The target is the nucleoid-associated protein ANASTE_01665 from Anaerofustis stercorihominis, or possibly one domain of it. Its site is mostly helical, with a short loop and strand at one edge, and mixes charged side chains with a few nonpolar ones.

Target sequence: MAKGRMNGMGGGNMQGMMKQMQKMQADMERMQKELEETNYEATSGGGAVKAVVSGEKLVQSIEVDPDMLKEEDAEIICDMIAAAVNEALNKASSDANSKMGSLTGGLGGLNIPGL

The binder is an antibody Fv, and it starts as: VH: QVQLQQSDAELVKPGASVKISCKASGYTFTNFNMHWAKQKPEQGLEWIGYIVPSSGSTKYNEKFKGKATLTADKSSSTAYMQLNSLTSEDSAVYFCKRRFIQHWGQGTTLTVSS VL: DIQMTQSPASLSVSVGETVTITCRASENIDDELAWYQQKQGKSPQLLVYAADILDDGVPSRFSGSGSGTQYSLKINSLQSEDFGSYYCQHDYSPPLTFGGGTRLEIK

Modelled complex:
Amino acid sequence: MAKGRMNGMGGGNMQGMMKQMQKMQADMERMQKELEETNYEATSGGGAVKAVVSGEKLVQSIEVDPDMLKEEDAEIICDMIAAAVNEALNKASSDANSKMGSLTGGLGGLNIPGL
Amino acid sequence: QVQLQQSDAELVKPGASVKISCKASGYTFTNFNMHWAKQKPEQGLEWIGYIVPSSGSTKYNEKFKGKATLTADKSSSTAYMQLNSLTSEDSAVYFCKRRFIQHWGQGTTLTVSS
Amino acid sequence: DIQMTQSPASLSVSVGETVTITCRASENIDDELAWYQQKQGKSPQLLVYAADILDDGVPSRFSGSGSGTQYSLKINSLQSEDFGSYYCQHDYSPPLTFGGGTRLEIK
């Protein structure tokens, strides 16, 4: 038996499986880019603070009600900022996890033999 | 089966607003973004934007900011596009689309007639 | 914004002929290009994505090629069911713009 059997064997089934994995990889790369481009926002203090972060986990903006700056001490303002930023980051992480899970579940839905 | 079922054709007057729906079935609605596109007769397709159903976050083509507003209702697995201040230039077929593991809605024809 | 220039705008050809449709992107889109077929009154249908990956169920007479800013869709031995409109779209970064389309008609 020639040692080239792995190169020629099962071509049709292996070709179909490799094609599906190519599509999955292409979708994962584009979905990752889409996630990174997406902005997520959250508020704290009843809307007094608004934070916007990206899917890359970069803070894009923080907005604080000027009246709140006059009325509250710095510790309270900083706590509200941290709360808004952390909530926006949680939204970004949750979205990324669910979307990547859906694509890998899609690969599992391919019914690959032996898996 | 994945399906994206869009609302029926609309005939509306200039200056009005319309809300087009896209009901998703056969998959977990919050796990994929919903994209929207416009196609005018005799013209090509234009990408409008997308919504993240789980958070309500949106991304718009700058051309459509102020014209289109994208929303989603997680409880009914339905995405919406509202078009405001309608003119004859808004007469088109509008599609919803799941971009990844791709599926298209059947399209909704909007006619703006004076 | 990345502009997509698609040509030709229309073609009149016979069954059995080979057709090539081209798209040029105004900047590098790193092979992130899709091709669609659209029949009258129907939604677009994906033919090719990532420049050269055929979607499931697409006949092998269709093929995509290109890189960088230049991309092509080729249809060998054209069949009667292949007449309709064809669009490219870059899938690189928002806005995800389309080419102007190519109407393929029977001669």

Residues are numbered sequentially along each chain, not by an antibody scheme. Every structure and outcome here is computed rather than measured. Each trial is made on the working design, the best so far, and compared with it.

## Trial 1: CDR-H3 and CDR-L3

Q: What do leucine in place of heavy-chain Ile101, glutamate in place of heavy-chain Gln102 and glutamate in place of light-chain Asp91 do to binding?

A: They are predicted to strengthen it. Leucine keeps the nonpolar contact with target Leu103, and the longer light-chain Glu91 keeps the salt bridge to target Arg30, though no longer packing against it. Heavy-chain position 102 has no steady contact before or after. No one substitution can take the credit, and all three enter the working design.

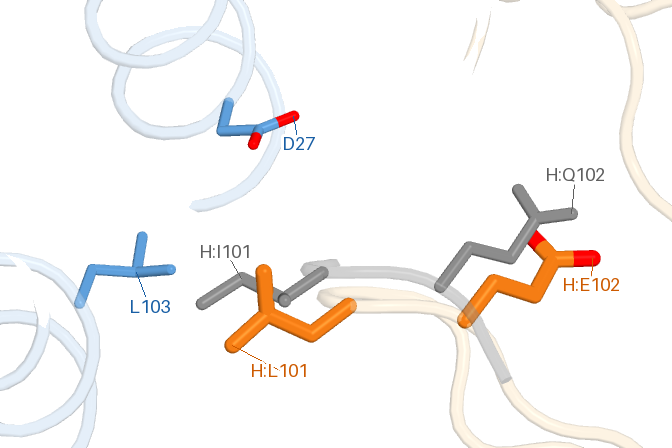
Leucine in place of heavy-chain Ile101 and glutamate in place of heavy-chain Gln102, with old side chains gray, new ones orange, and target Asp27 and Leu103 blue. Only one of the repeated predictions is pictured each time, with dashes for its possible hydrogen bonds; the description keeps to bonds found in a majority of the models.

## Trial 2: CDR-H1 and CDR-L2

Q: Are arginine in place of heavy-chain His35, glutamine in place of light-chain Ile53 and tyrosine in place of light-chain Asp56 predicted to strengthen or weaken binding?

A: To weaken it greatly. Arginine turns a hydrogen bond to target Glu34 into a salt bridge, but heavy-chain Asn33 and Tyr50 lose hold of that glutamate, perhaps through crowding. Tyrosine gives up the salt bridge to target Lys23, while position 53 stays marginal. None is kept.

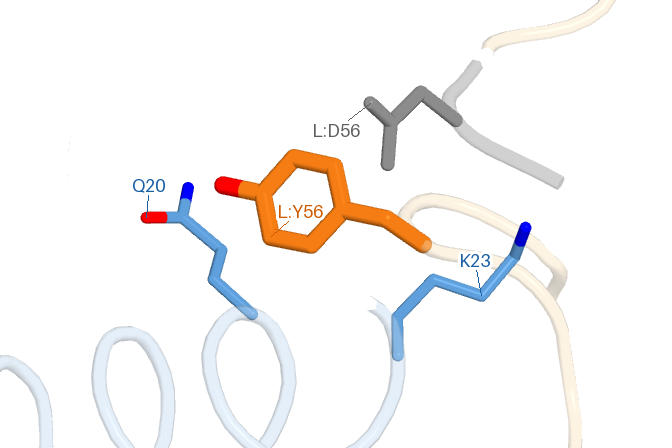
Tyrosine in place of light-chain Asp56, with target Gln20 and Lys23.

## Trial 3: CDR-H1, CDR-H2 and CDR-L2

Q: Are leucine in place of heavy-chain Phe32, glutamine in place of heavy-chain Lys59 and histidine in place of light-chain Asp55 favourable or unfavourable?

A: Unfavourable, in the prediction. Leucine loses the ring's packing on target Ser102, glutamine loses a hydrogen bond to the backbone of target Glu37, and histidine drops a faint contact with target Lys23. The blame cannot be divided, and the working design stands.

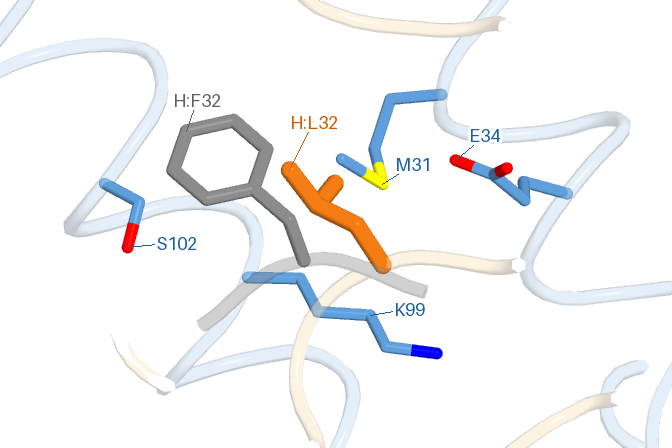
Leucine in place of heavy-chain Phe32, with target Met31, Glu34, Lys99 and Ser102.

## Trial 4: The light-chain framework

Q: What's the verdict on leucine in place of light-chain Tyr49?

A: Favourable: predicted binding improves. Tyrosine hydrogen-bonds to target Asp27 and lies against it and target Arg30. Leucine gives up that bond and rests on target Lys23 and Arg30. Their long hydrocarbon stems may suit a compact nonpolar partner better. Leucine is carried forward.

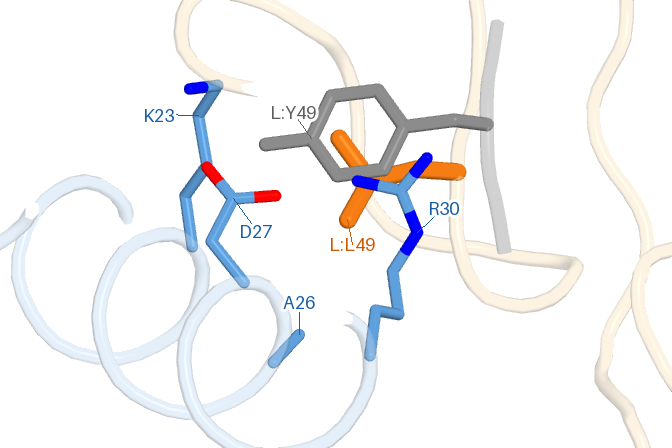
Leucine in place of light-chain Tyr49, with target Lys23, Ala26, Asp27 and Arg30.

## Trial 5: CDR-L3

Q: How does aspartate in place of light-chain Ser93 compare with the working design?

A: It probably matches it in predicted binding. Serine only grazes target Glu37, and aspartate brings a like charge near it, apparently at little cost on this edge of the site. Serine stays.

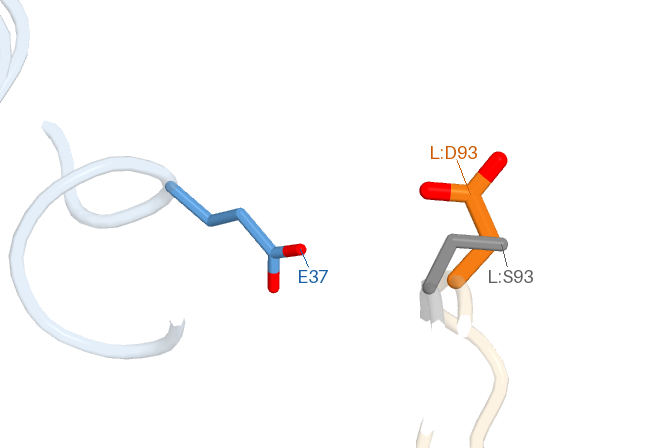
Aspartate in place of light-chain Ser93, with target Glu37.

## Trial 6: CDR-H3

Q: Is threonine in place of heavy-chain Arg99 worth making for tighter binding?

A: No, it is predicted to bind worse. Arginine forms a salt bridge with target Glu34, despite lying near the like charge of target Arg30. Threonine removes that repulsion, and heavy-chain Glu102 pairs with target Arg30, but only a hydrogen bond to Glu34 remains at position 99. The lost salt bridge seems to matter more, so arginine stays.

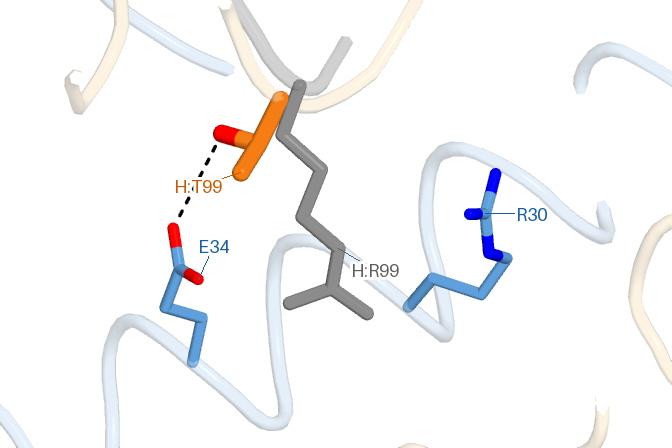
Threonine in place of heavy-chain Arg99, with target Arg30 and Glu34.

## Trial 7: CDR-H3

Q: What does proline in place of heavy-chain Phe100 do to binding?

A: It is predicted to strengthen it. Phenylalanine lies across target Arg30, Met31 and Glu34, whereas proline nestles against target Asp27, Met31 and Leu103. Heavy-chain Asn31 gains a hydrogen bond to target Ser98 and packing on target Lys99, while some contacts with target Glu37 and Thr38 go. The small, rigid ring may let the antibody seat better. Proline joins the working design.

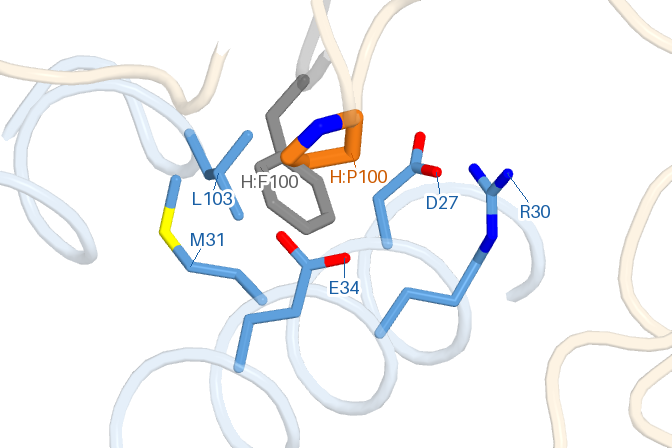
Proline in place of heavy-chain Phe100, with target Asp27, Arg30, Met31, Glu34 and Leu103.

## Trial 8: CDR-H3

Q: Is proline in place of heavy-chain Arg99 predicted to strengthen or weaken binding?

A: To weaken it sharply. The salt bridge to target Glu34 vanishes, and packing on target Arg30 fades to a graze. Unlike threonine, proline offers Glu34 no hydrogen bond, and it may also distort the loop. Arginine is retained.

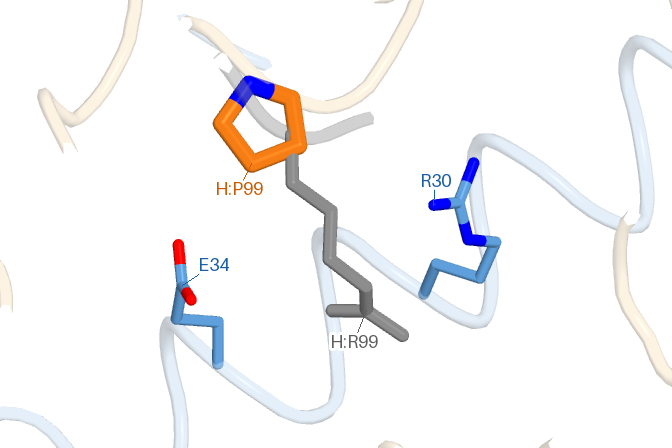
Proline in place of heavy-chain Arg99, with target Arg30 and Glu34.

## Trial 9: CDR-L2

Q: Is phenylalanine in place of light-chain Leu54 favourable or unfavourable?

A: Neither; the prediction looks neutral. Both residues merely brush target Lys23, so the larger ring seems to find nothing more to grip. Leucine stays.

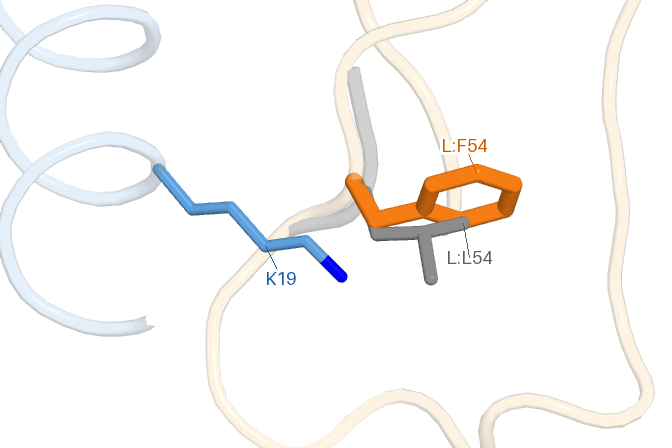
Phenylalanine in place of light-chain Leu54, with target Lys19.

## Trial 10: CDR-H2, CDR-H3 and the framework

Q: What's the verdict on alanine in place of heavy-chain Ser55, tyrosine in place of heavy-chain Pro100 and tyrosine in place of light-chain Leu49?

A: Unfavourable, with much weaker predicted binding. Alanine lacks the hydroxyl that bonds to the backbone of target Asn39. Heavy-chain Tyr100 hydrogen-bonds to target Glu34 and the Arg30 backbone but leaves target Leu103, and light-chain Tyr49 regains its bond to target Asp27. New hydrogen bonds evidently guarantee nothing, and the set is dropped.

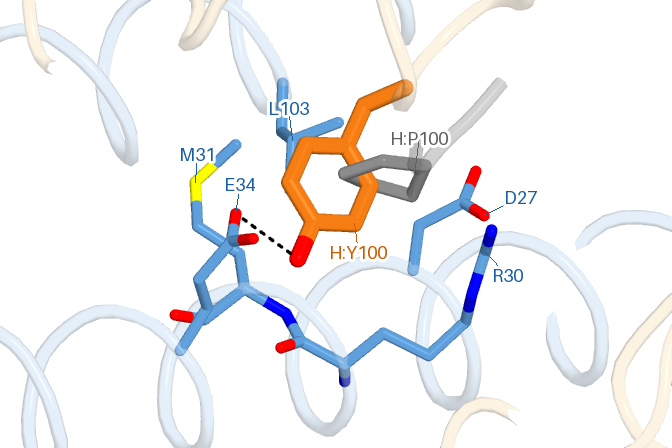
Tyrosine in place of heavy-chain Pro100, with target Asp27, Arg30, Met31, Glu34 and Leu103.

## Trial 11: CDR-H1

Q: How does asparagine in place of heavy-chain Phe32 compare with the working design?

A: Predicted binding is probably on a par. The ring's packing on target Met31 and Ser102 shrinks to a slight touch on Met31, which suggests that it contributes less than it appears to. Phenylalanine remains.

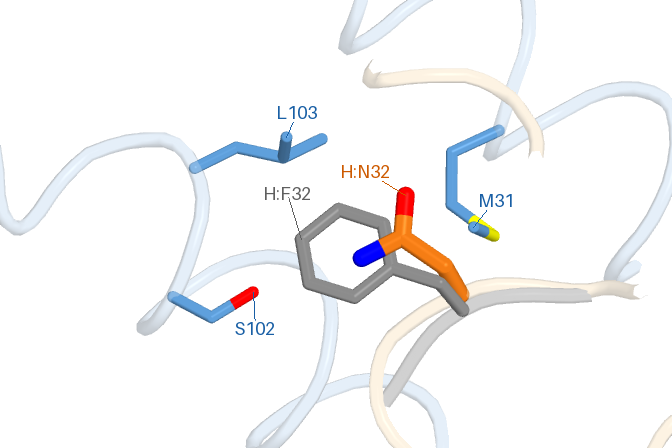
Asparagine in place of heavy-chain Phe32, with target Met31, Ser102 and Leu103.

## Trial 12: CDR-L2

Q: Is glycine in place of light-chain Ala50 worth making for tighter binding?

A: Probably not; predicted binding looks unchanged. Alanine hardly reaches target Ala26, and glycine only skims target Arg5, so the methyl group seems to do little. Alanine stays.

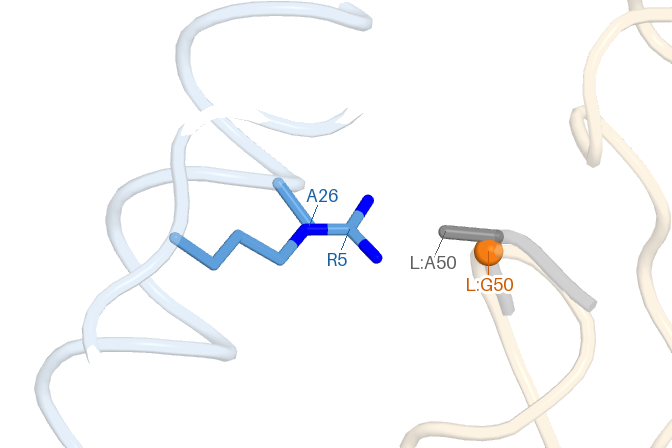
Glycine in place of light-chain Ala50, with target Arg5 and Ala26.

## Trial 13: CDR-H1, CDR-H2 and CDR-L3

Q: What do methionine in place of heavy-chain Phe32, phenylalanine in place of heavy-chain Tyr50 and arginine in place of light-chain Glu91 do to binding?

A: They are predicted to weaken it severely, and the complex cannot be modelled reliably enough to read new contacts. Arginine would put a positive charge where glutamate pairs with target Arg30, and phenylalanine lacks the hydroxyl that bonds to target Glu37. These are plausible causes, but neither is isolated. Nothing is kept.

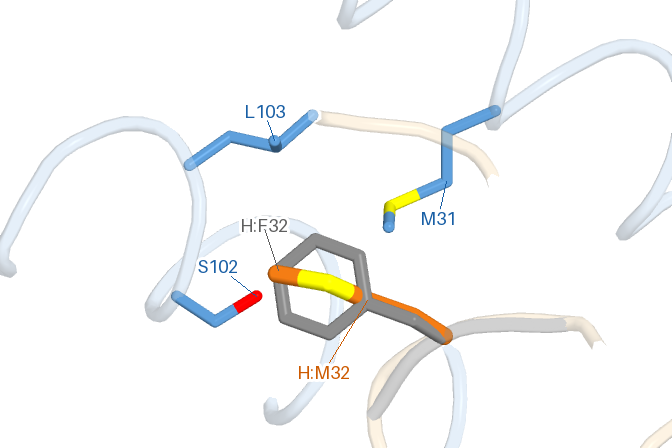
Methionine in place of heavy-chain Phe32, with the variant laid onto the working design's pose beside target Met31, Ser102 and Leu103.

## Trial 14: CDR-H3 and the framework

Q: Are threonine in place of heavy-chain Arg99, aspartate in place of heavy-chain Glu102 and tyrosine in place of light-chain Leu49 predicted to strengthen or weaken binding?

A: To weaken it. Threonine again forfeits the salt bridge to target Glu34. Aspartate preserves the one to target Arg30, and tyrosine adds hydrogen bonds to target Lys23 and Asp27. The result agrees with the earlier single substitutions at heavy-chain 99 and light-chain 49, and the working design holds.

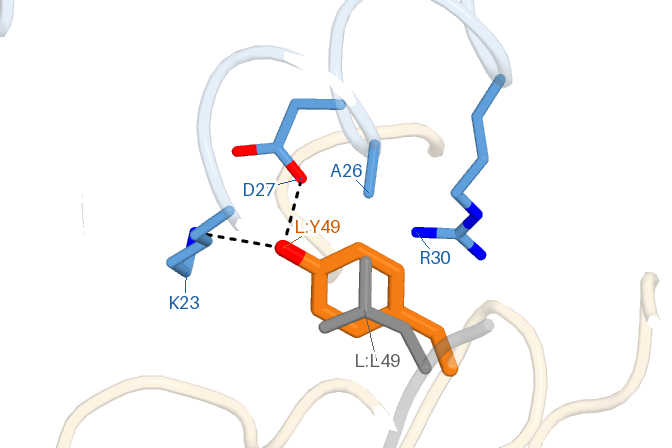
Tyrosine in place of light-chain Leu49, with target Lys23, Ala26, Asp27 and Arg30.

## Trial 15: CDR-L3

Q: Is histidine in place of light-chain Tyr92 favourable or unfavourable?

A: Neither; it is predicted to be neutral. This position hydrogen-bonds to target Lys33 through its own backbone, which probably explains why either side chain serves. Tyrosine stays.

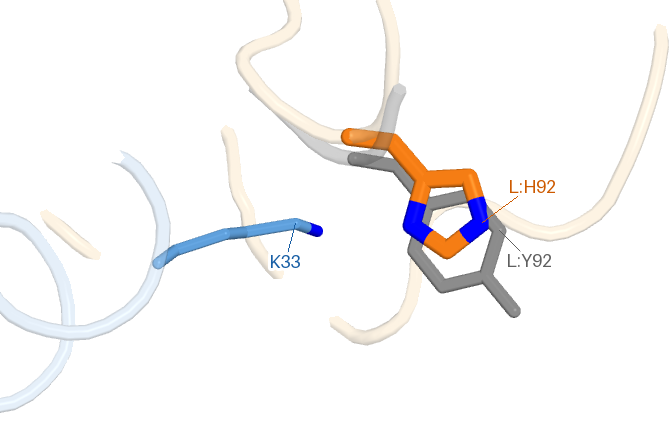
Histidine in place of light-chain Tyr92, with target Lys33.

## Trial 16: CDR-H2, CDR-L2 and CDR-L3

Q: What's the verdict on alanine in place of heavy-chain Ser54, phenylalanine in place of light-chain Ile53 and aspartate in place of light-chain Glu91?

A: Unfavourable, with a large predicted loss. Alanine cannot make serine's hydrogen bonds to target Asp95 and Lys99. Phenylalanine still rests on target Gln22 and Lys23, and aspartate still pairs with target Arg30. The missing hydroxyl is the clearest suspect, though it is not tested alone. All three are discarded.

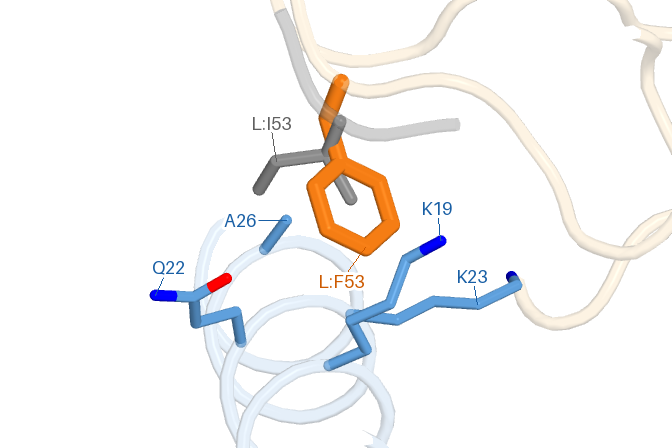
Phenylalanine in place of light-chain Ile53, with target Lys19, Gln22, Lys23 and Ala26.

## Trial 17: CDR-H3

Q: How does tyrosine in place of heavy-chain Pro100, on its own, compare with the working design?

A: Its predicted binding falls far short. Tyrosine hydrogen-bonds to target Glu34 but lies where phenylalanine did, abandoning target Asp27 and Leu103. Heavy-chain Asn31 also loses its bond to target Ser98. A bulky ring here seems to spoil the wider fit, which could by itself explain trial 10. Proline stays.

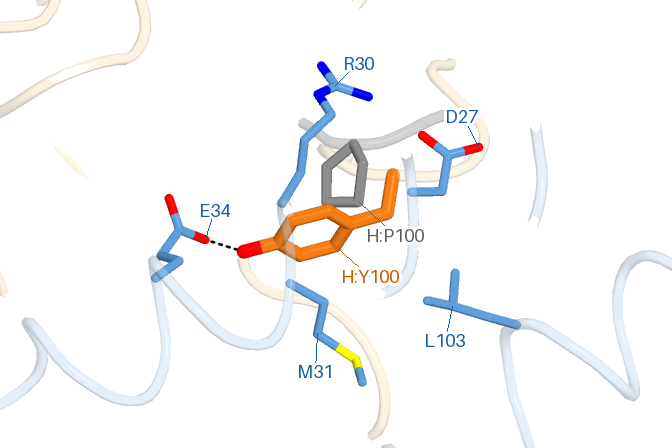
Tyrosine in place of heavy-chain Pro100, with target Asp27, Arg30, Met31, Glu34 and Leu103.

## What this target wants

The best design is the one reached in trial 7, carrying heavy-chain Pro100, Leu101 and Glu102 and light-chain Leu49 and Glu91. It is predicted to bind far better than the start, with a confidently modelled interface.

Final design: VH: QVQLQQSDAELVKPGASVKISCKASGYTFTNFNMHWAKQKPEQGLEWIGYIVPSSGSTKYNEKFKGKATLTADKSSSTAYMQLNSLTSEDSAVYFCKRRPLEHWGQGTTLTVSS VL: DIQMTQSPASLSVSVGETVTITCRASENIDDELAWYQQKQGKSPQLLVLAADILDDGVPSRFSGSGSGTQYSLKINSLQSEDFGSYYCQHEYSPPLTFGGGTRLEIK

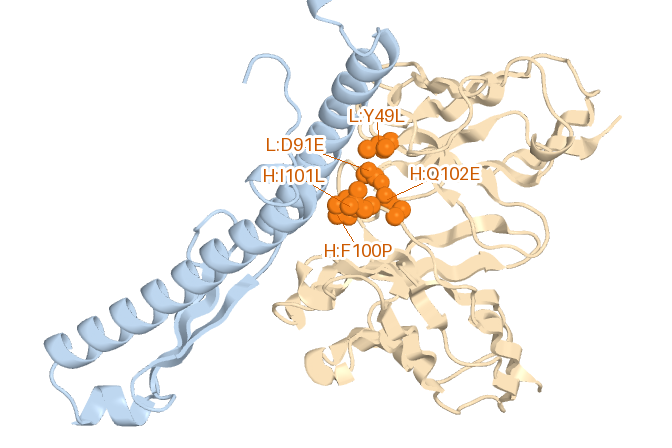
The whole final complex, with the target pale blue, the binder pale orange and side chains that differ from the start as orange spheres.

The predictions favour matching the target's central charges. Target Glu34 takes a salt bridge from heavy-chain Arg99 and hydrogen bonds from heavy-chain Asn33 and His35, while target Arg30 pairs with acids at light-chain 91 and heavy-chain 102. They also favour compact nonpolar side chains: proline at heavy-chain 100 against target Met31 and Leu103, and leucine at light-chain 49 against target Lys23 and Arg30.

With less certainty, since these change only in groups, they favour keeping the hydroxyls of heavy-chain Tyr50, Ser54 and Ser55, and acidic light-chain residues near target Lys23. Heavy-chain 32 and light-chain 50, 54, 92 and 93 tolerate the single substitutions tried.

What they disfavour is losing the arginine at heavy-chain 99, placing aromatic rings at heavy-chain 100 or light-chain 49, and probably putting a positive charge at light-chain 91.